Scientist: The target is a four helix bundle protein from Flavobacteriales: MGLVYDLNLWKEAHQLVLEVYKTVDKFPKSEIFALSSQMKRCAVSVTANIVEGYKKQTKAHQIHFYNISDTSLEELKYYFILSKDLNYITEEEYKILISKSEEVGKMITGYIKHIKSK

The starting nanobody, numbered sequentially, is: EVQLVESGGGLVQPGGSLRLSCVGSGRDFSKYMLGWYRQAPGQEPEFLARIYPKGPKLYADSVKGRFTISRDLAKSTVYLQMDYLKPEDTAVYYCNAVKPGTDEAAWGQGTQVTVSS

The two are predicted to dock like this:
């Protein structure tokens, strides 16, 4: 029963990825290989590193990948700030994206804490 | 409308540094998104860095921490400081300027950077 795809963490991170892809679709063409590309790669990194961490055999390896996921999430939050400042997203869209990112961040931190307590 | 000329390329040893310059003529450089790309023979162009009109910077993962974009608006110049160069950085380097809200882009002719021992 321990499929990573059943985790609330994975489900929320995956939804964040889908939302980023939808959001950047509306960005100017000049960003296709710049900001749009960086945001998509960064968002995918959040979820991909959760999957990697979940499958690792040792606490140290699990924490390592969850830390990479958390770092990618912080980078993604910066891109949301930048997107808002460039007027590519509205203040309301920004608030939604940040809120979803904070929820994922809390879950990552909780997983790391749980692993350390075992 | 804006014309761009790159300079500062050359031959450098691995681990070395180079500073590329891109001088613009014409319109107010402060209104443009300014960026650097590179292309090695037989490969697709690769985005490296961008500085937006209000000052924010964006870097590709491949160069983050090693390359720094900056500008001098009074001189209508954008720079790319490249540190700890690797043979994989060998390419023709291009600057561009993009007017926000348009598909308009101006490109320079490129400057060769070769990293070899």
């Amino acid at each position: 029963m321990g499929l990573v795809y059943d985790l609330n963490l994975w489900k929320e991170a995956h939804q964040l990825v889908l939302e980023v892809y939808k959001t950047v679709d509306k960005f100017p063409k000049s960003e296709i290989f710049a900001l749009s590309s960086q945001m998509k790669r960064c968002a995918v990194s959040v979820t991909a590193n959760i999957v990697e961490g979940y499958k690792k055999q040792t606490k140290a390896h699990q924490i390592h990948f969850y830390n990479i996921s958390d770092t990618s999430l912080e980078e993604l939050k910066y891109y949301f700030i930048l997107s808002k400042d460039l007027n590519y997203i509205t203040e309301e869209e920004y608030k939604i994206l940040i809120s979803k990112s904070e929820e994922v961040g809390k879950m990552i931190t909780g997983y790391i804490k749980h692993i350390k307590s075992k | 409308e804006v014309q761009l000329v790159e300079s500062g390329g050359g031959l450098v040893q691995p681990g070395g540094s180079l500073r590329l310059s891109c001088v613009g003529s014409g319109r107010d450089f402060s209104k443009y998104m300014l960026g650097w790309y590179r292309q090695a023979p037989g490969q697709e162009p690769e985005f490296l860095a961008r500085i937006y009109p209000k000052g924010p910077k964006l870097y590709a993962d491949s160069v983050k921490g090693r390359f720094t974009i900056s500008r001098d608006l009074a001189k209508s110049t954008v720079y790319l400081q490249m540190d700890y160069l690797k043979p994989e950085d060998t390419a023709v380097y291009y600057c561009n300027a993009v007017k926000p809200g348009t598909d308009e882009a101006a490109w320079g002719q490129g400057t060769q950077v070769t990293v070899s021992s």

The effects discussed come from computed structures and outcomes, so real binding may differ.

What happens to binding when the binder carries Y52I, Y59Q and V98T?

Colleague: It probably deteriorates sharply, with no reliable pose predicted. Binder Y52, in CDR2, originally hydrogen-bonds to target E31 and rests against E31 and L86. Isoleucine cannot make that bond, though three simultaneous substitutions obscure the cause.

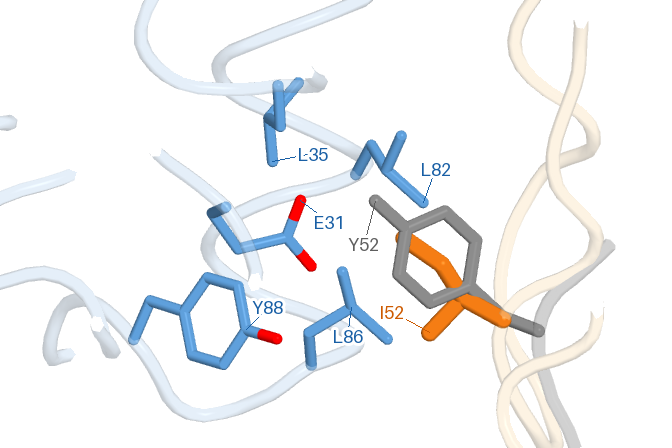
Y52I overlaid on the earlier pose near E31 and L86, with the old side chain gray, the new one orange and target residues blue. Throughout, dashed lines are the polar contacts of just the one model drawn; the text goes by what most predictions agree on, which may be fewer bonds.

Scientist: Do Y52N and Y59R compromise binding relative to the starting design?

Colleague: Yes, severely, the prediction says. Binder Y59 bonds to target Q38 through its backbone, which arginine also has. That points suspicion at asparagine, perhaps too short to reach target E31.

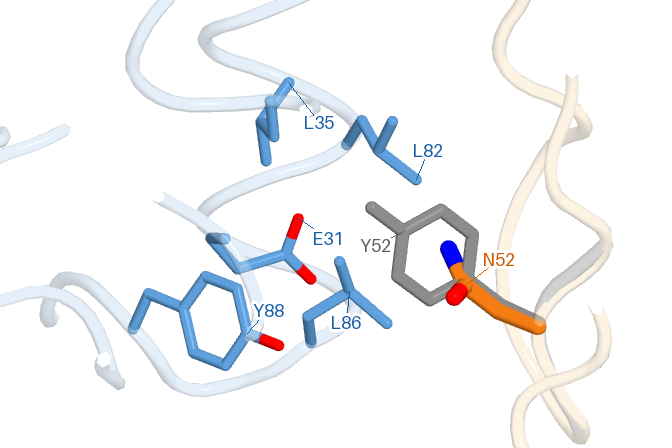
Y52N overlaid near target E31 and L86.

Scientist: Is combining Y52R, K54P and P56N favourable?

Colleague: No, it is predicted to be very unfavourable. Arginine could in principle pair with target E31, yet no dependable pose emerges. Moving a proline may also reshape CDR2, where binder P56 lies against target L82.

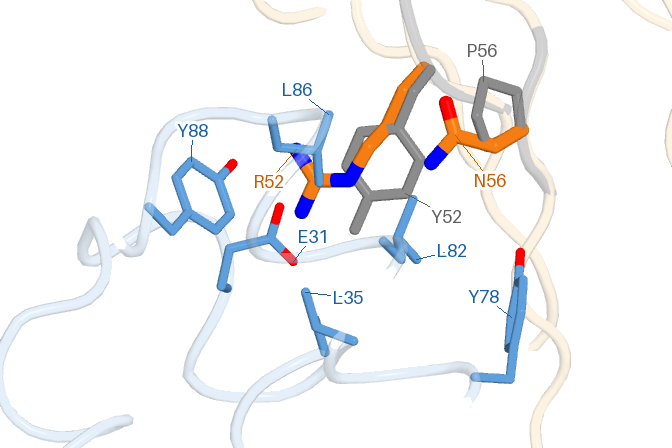
Y52R and P56N overlaid near target E31, L82 and L86.

Scientist: What happens with Y52F alone?

Colleague: Binding probably deteriorates drastically. Phenylalanine keeps the ring and lacks only the hydroxyl, so the hydrogen bond to target E31 appears central to holding the nanobody in place.

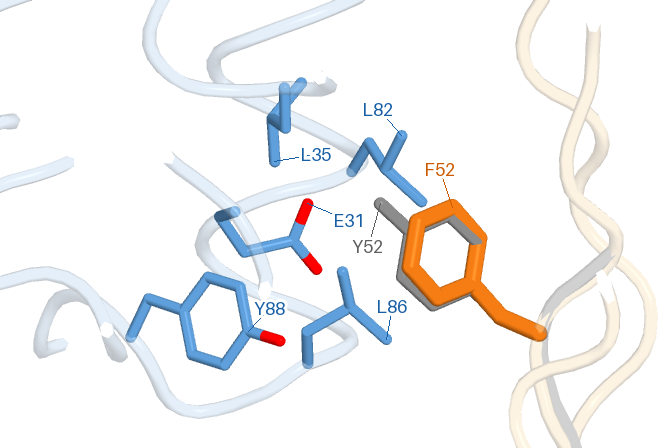
Y52F overlaid near target E31 and L86.

Scientist: Do Y52H, K54N and D103E compromise binding?

Colleague: Yes, a large loss is expected. Histidine can donate a hydrogen bond but has less reach than tyrosine. Binder K54 only grazes target D85, while CDR3's D103 forms a salt bridge with target K29, which a longer side chain might disturb.

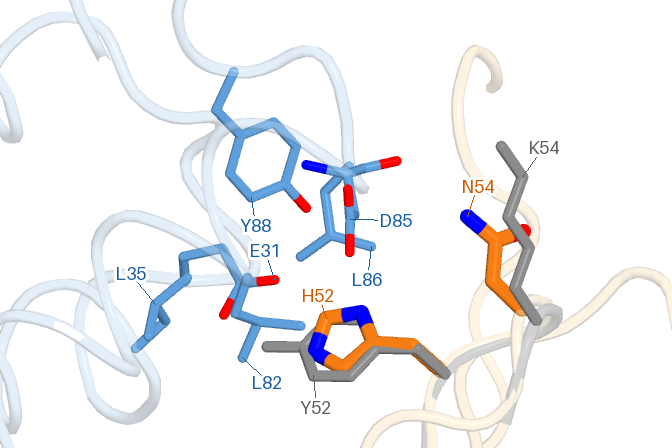
Y52H and K54N overlaid near target E31, D85 and L86.

Scientist: Is Y52L with Y59D a favourable change?

Colleague: No, it is modelled as highly unfavourable. Leucine might suit the greasy target L86, but it offers E31 no polar partner. Aspartate's share of the loss is unknown.

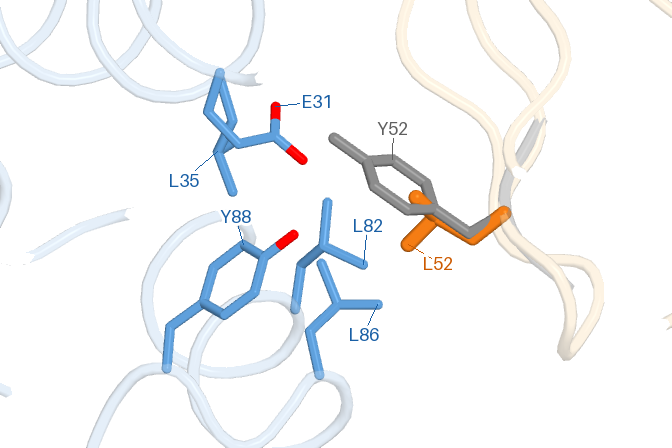
Y52L overlaid near target E31 and L86.

Scientist: What happens with Y52W, L58Y and Y59H?

Colleague: Binding probably falls steeply. Besides altering position 52, this candidate enlarges CDR2's L58, which nestles against target A34, L35, Q38 and Y79. Either bulkier side chain could crowd the interface.

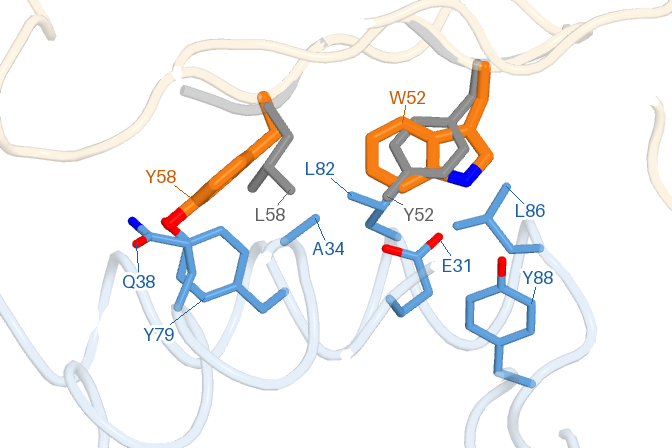
Y52W and L58Y overlaid near target E31, A34, Q38 and Y79.

Scientist: Does V98F compromise binding?

Colleague: Yes, heavily, in the prediction. Binder V98, in CDR3, just brushes target S30, and with phenylalanine no convincing pose forms. The ring may lack room in these surroundings.

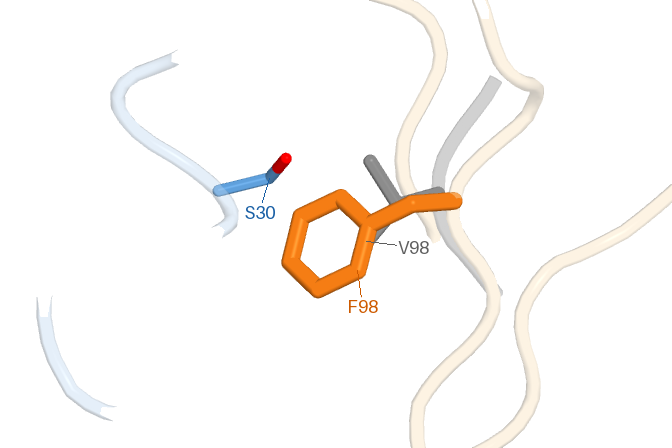
V98F beside target S30.

Scientist: Is R50Q favourable?

Colleague: Yes, it is predicted to be, and this becomes the best design so far. CDR2's R50 makes a salt bridge with target E31 and a hydrogen bond to the backbone of S30. Glutamine trades both for a hydrogen bond to E31. Fewer contacts don't explain a gain, but a smaller, neutral side chain may be easier to bury.

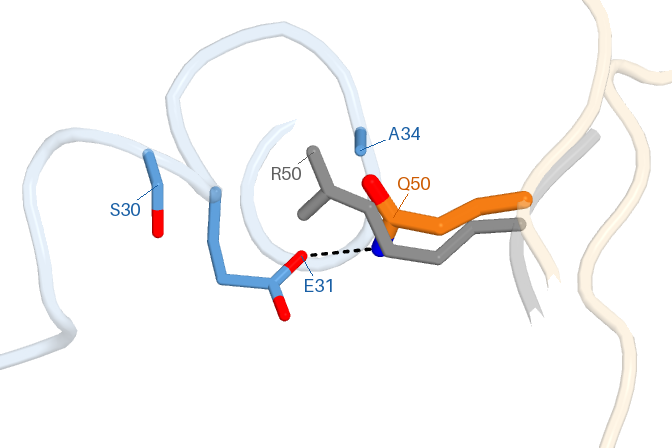
R50Q near target S30, E31 and A34.

Scientist: With Q50 in place, what happens with Y52W?

Colleague: Binding probably deteriorates greatly. Tryptophan is aromatic and can donate a hydrogen bond, but its shape presumably prevents it from meeting target E31 and L86 as tyrosine does.

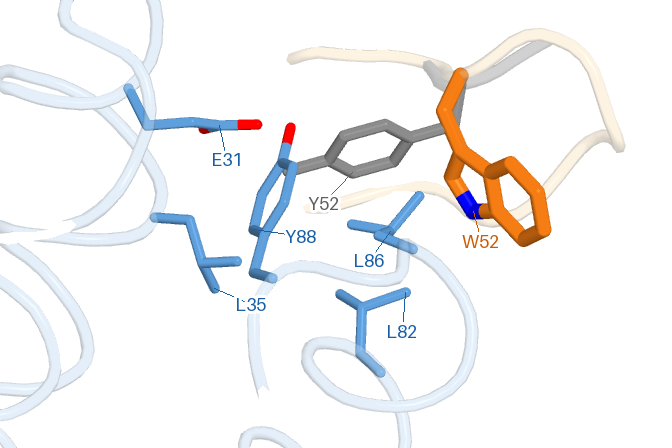
Y52W overlaid near target E31 and L86.

Scientist: Does V98F compromise binding relative to the Q50 design?

Colleague: Yes, the expected loss is again large. Binder V98 now sits against target S30, and shortening residue 50 is apparently not enough to accommodate a ring.

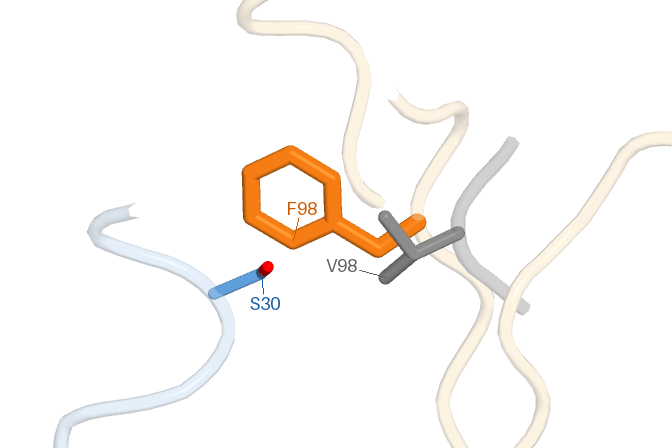
V98F next to target S30.

Scientist: Is T102S favourable?

Colleague: It is predicted to be neutral, so it isn't kept. CDR3's T102 has no lasting contact with the target, and serine only skims target S30, so little seems to depend on the missing methyl group.

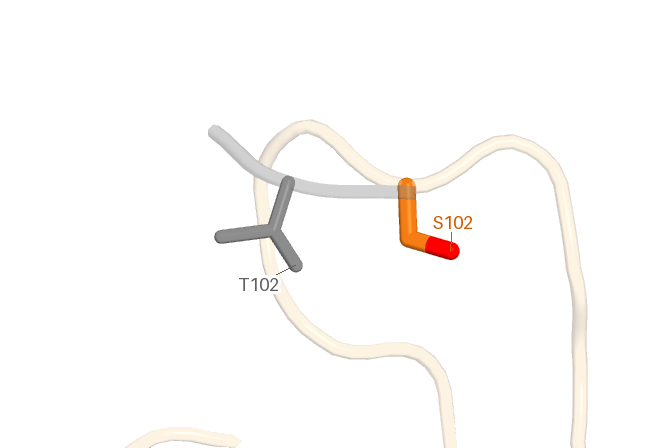
T102S, with no target residue close enough to draw.

Scientist: What happens with Y52F and K57R?

Colleague: Binding probably drops sharply. CDR2's K57 hardly contacts target Y78, and arginine preserves its charge. Losing the tyrosine hydroxyl is the likelier cause, given the earlier result for Y52F alone.

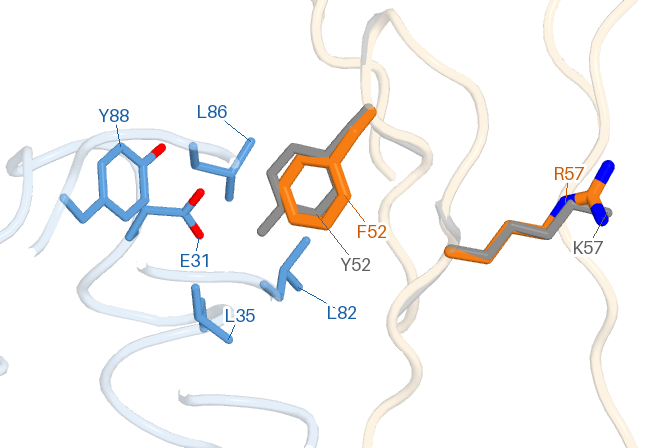
Y52F and K57R overlaid, with target E31 and L86 drawn.

Scientist: Do L58N and V98S compromise binding?

Colleague: Yes, badly, by the prediction. Both replace hydrophobic side chains with polar ones. Asparagine seems ill suited to the patch of target A34, L35 and Y79, though serine may also weaken the packing against S30.

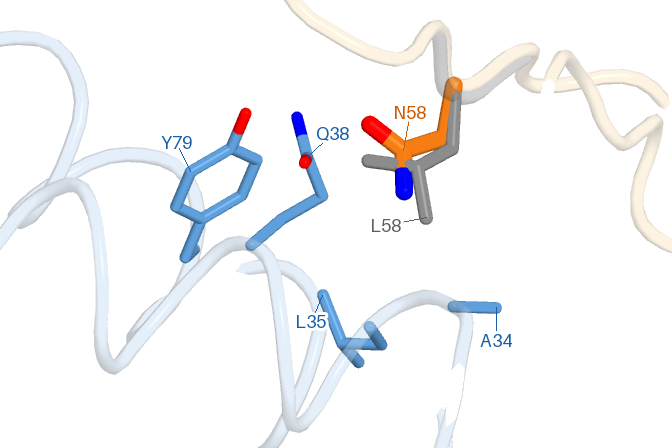
L58N overlaid near target A34, L35 and Y79.

Scientist: Is combining M33A, Q50R and K57T favourable?

Colleague: No, it is modelled as unfavourable. Binder R50 regains its bonds to target S30 and E31, while CDR1's residue 33 loses light contacts with S30, E31 and Y88. T57 remains marginal, and binder K64 approaches the like-charged target R41. The loss fits the earlier preference for glutamine, without isolating it.

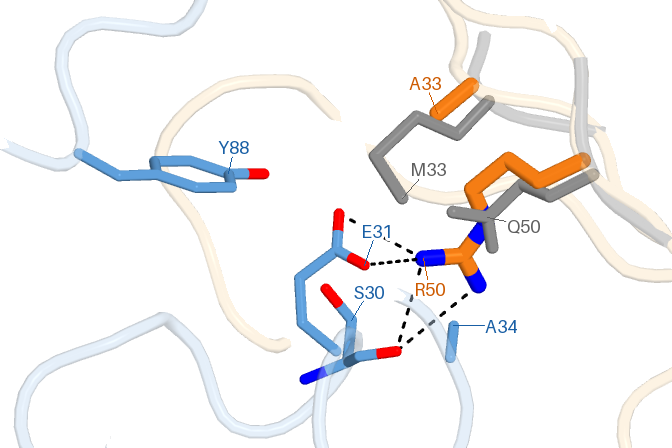
Q50R and M33A near target S30, E31 and Y88.

Scientist: What happens with Y52N, P56H and L58I?

Colleague: Binding probably deteriorates severely, and the pose becomes uncertain. The tyrosine bond to target E31 is removed again, which could mask whatever the other substitutions do near target L82 and Y79.

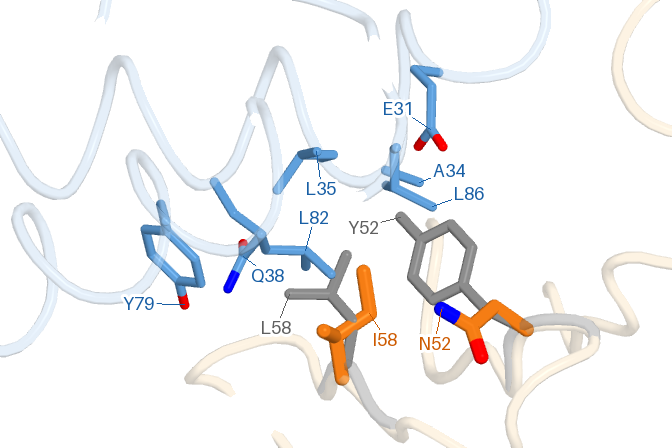
Y52N and L58I overlaid near target E31, L35 and Y79.

Scientist: Do M33A, K57T and V98F together compromise binding?

Colleague: No, they are a predicted improvement, and all three join Q50 in the best design so far. Binder F98 packs against target E31 as well as S30, Y52 gains contact with target L82, and T57 still only grazes Y78. Since V98F alone fares so poorly, trimming binder M33, which borders the same target residues, plausibly makes room for the ring. A contribution from K57T cannot be excluded.

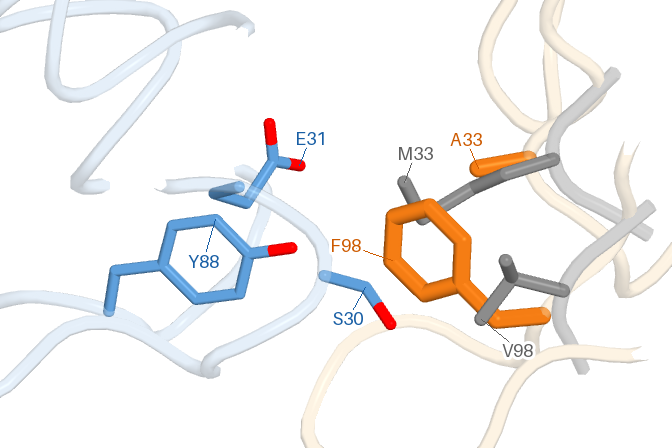
V98F and M33A near target S30, E31 and Y88.

Scientist: Is adding L58F and Y59F favourable?

Colleague: No, it is expected to be strongly unfavourable. Binder F59 could still make the backbone bond to target Q38, so I suspect the ring at 58 overfills the space by target A34, L35 and Y79. Neither substitution appears alone, however.

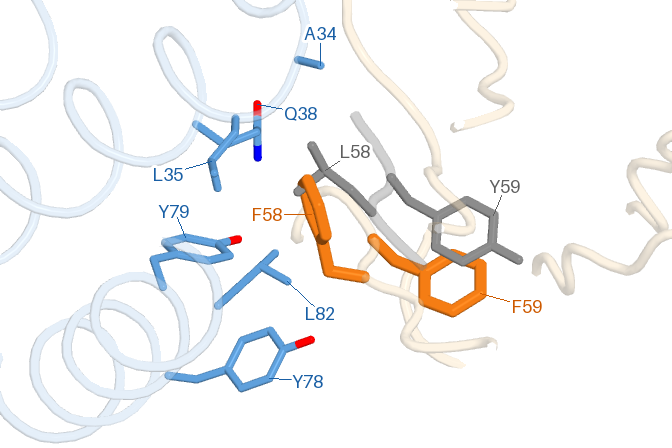
L58F and Y59F near target A34, L35, Q38 and Y79.

Scientist: What happens with P56A and L58I?

Colleague: Binding probably improves, and both are kept. Binder I58 holds on to target A34, L35 and Y79 but gives up Q38, which framework residue F47 now contacts. A56 sits more lightly on target L82 than proline, while T57 gains a backbone hydrogen bond to target Y78. The loop may settle better, though neither substitution can take sole credit.

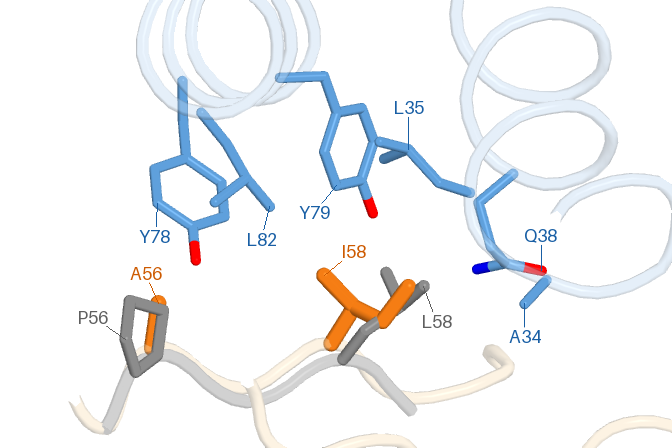
L58I and P56A near target A34, L35, Y79 and L82.

Scientist: Which design is best overall?

Colleague: That last candidate, carrying M33A, R50Q, P56A, K57T, L58I and V98F, is predicted to bind far better than the start, with a confidently modelled interface. Its sequence is: EVQLVESGGGLVQPGGSLRLSCVGSGRDFSKYALGWYRQAPGQEPEFLAQIYPKGATIYADSVKGRFTISRDLAKSTVYLQMDYLKPEDTAVYYCNAFKPGTDEAAWGQGTQVTVSS

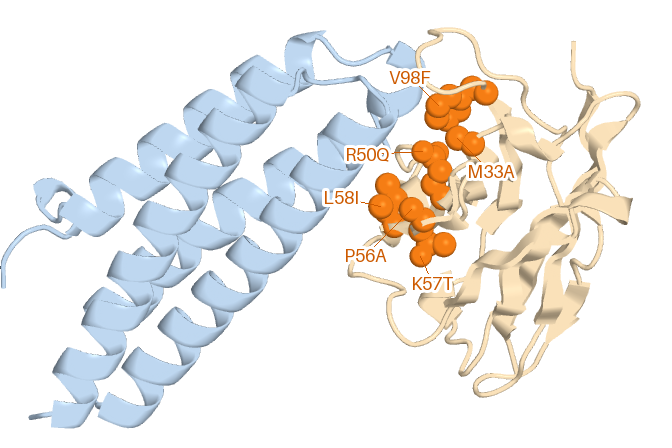
The final complex, with the target pale blue, the binder pale orange and the substituted side chains as orange spheres.

Scientist: So what does this target want from a binder?

Colleague: The predictions favour hydrogen bonds to target E31 from a glutamine at binder position 50 and a tyrosine at 52, whose ring also covers target L82 and L86. They favour a branched aliphatic side chain at 58 against target A34, L35 and Y79, and phenylalanine at 98 when accompanied by A33 and T57.

Around that core, binder F47 covers target F33, A34 and Q38, and the backbones of binder 57 and 59 bond to target Y78 and Q38. Framework D61 and K64 pair with target R41 and E75 respectively, while CDR3 contacts target K29, S30, L86 and Y88.

Above all, the predictions argue against replacing binder Y52. They also discourage arginine at 50, a ring at 98 while M33 remains and, less certainly, polar or aromatic side chains at 58.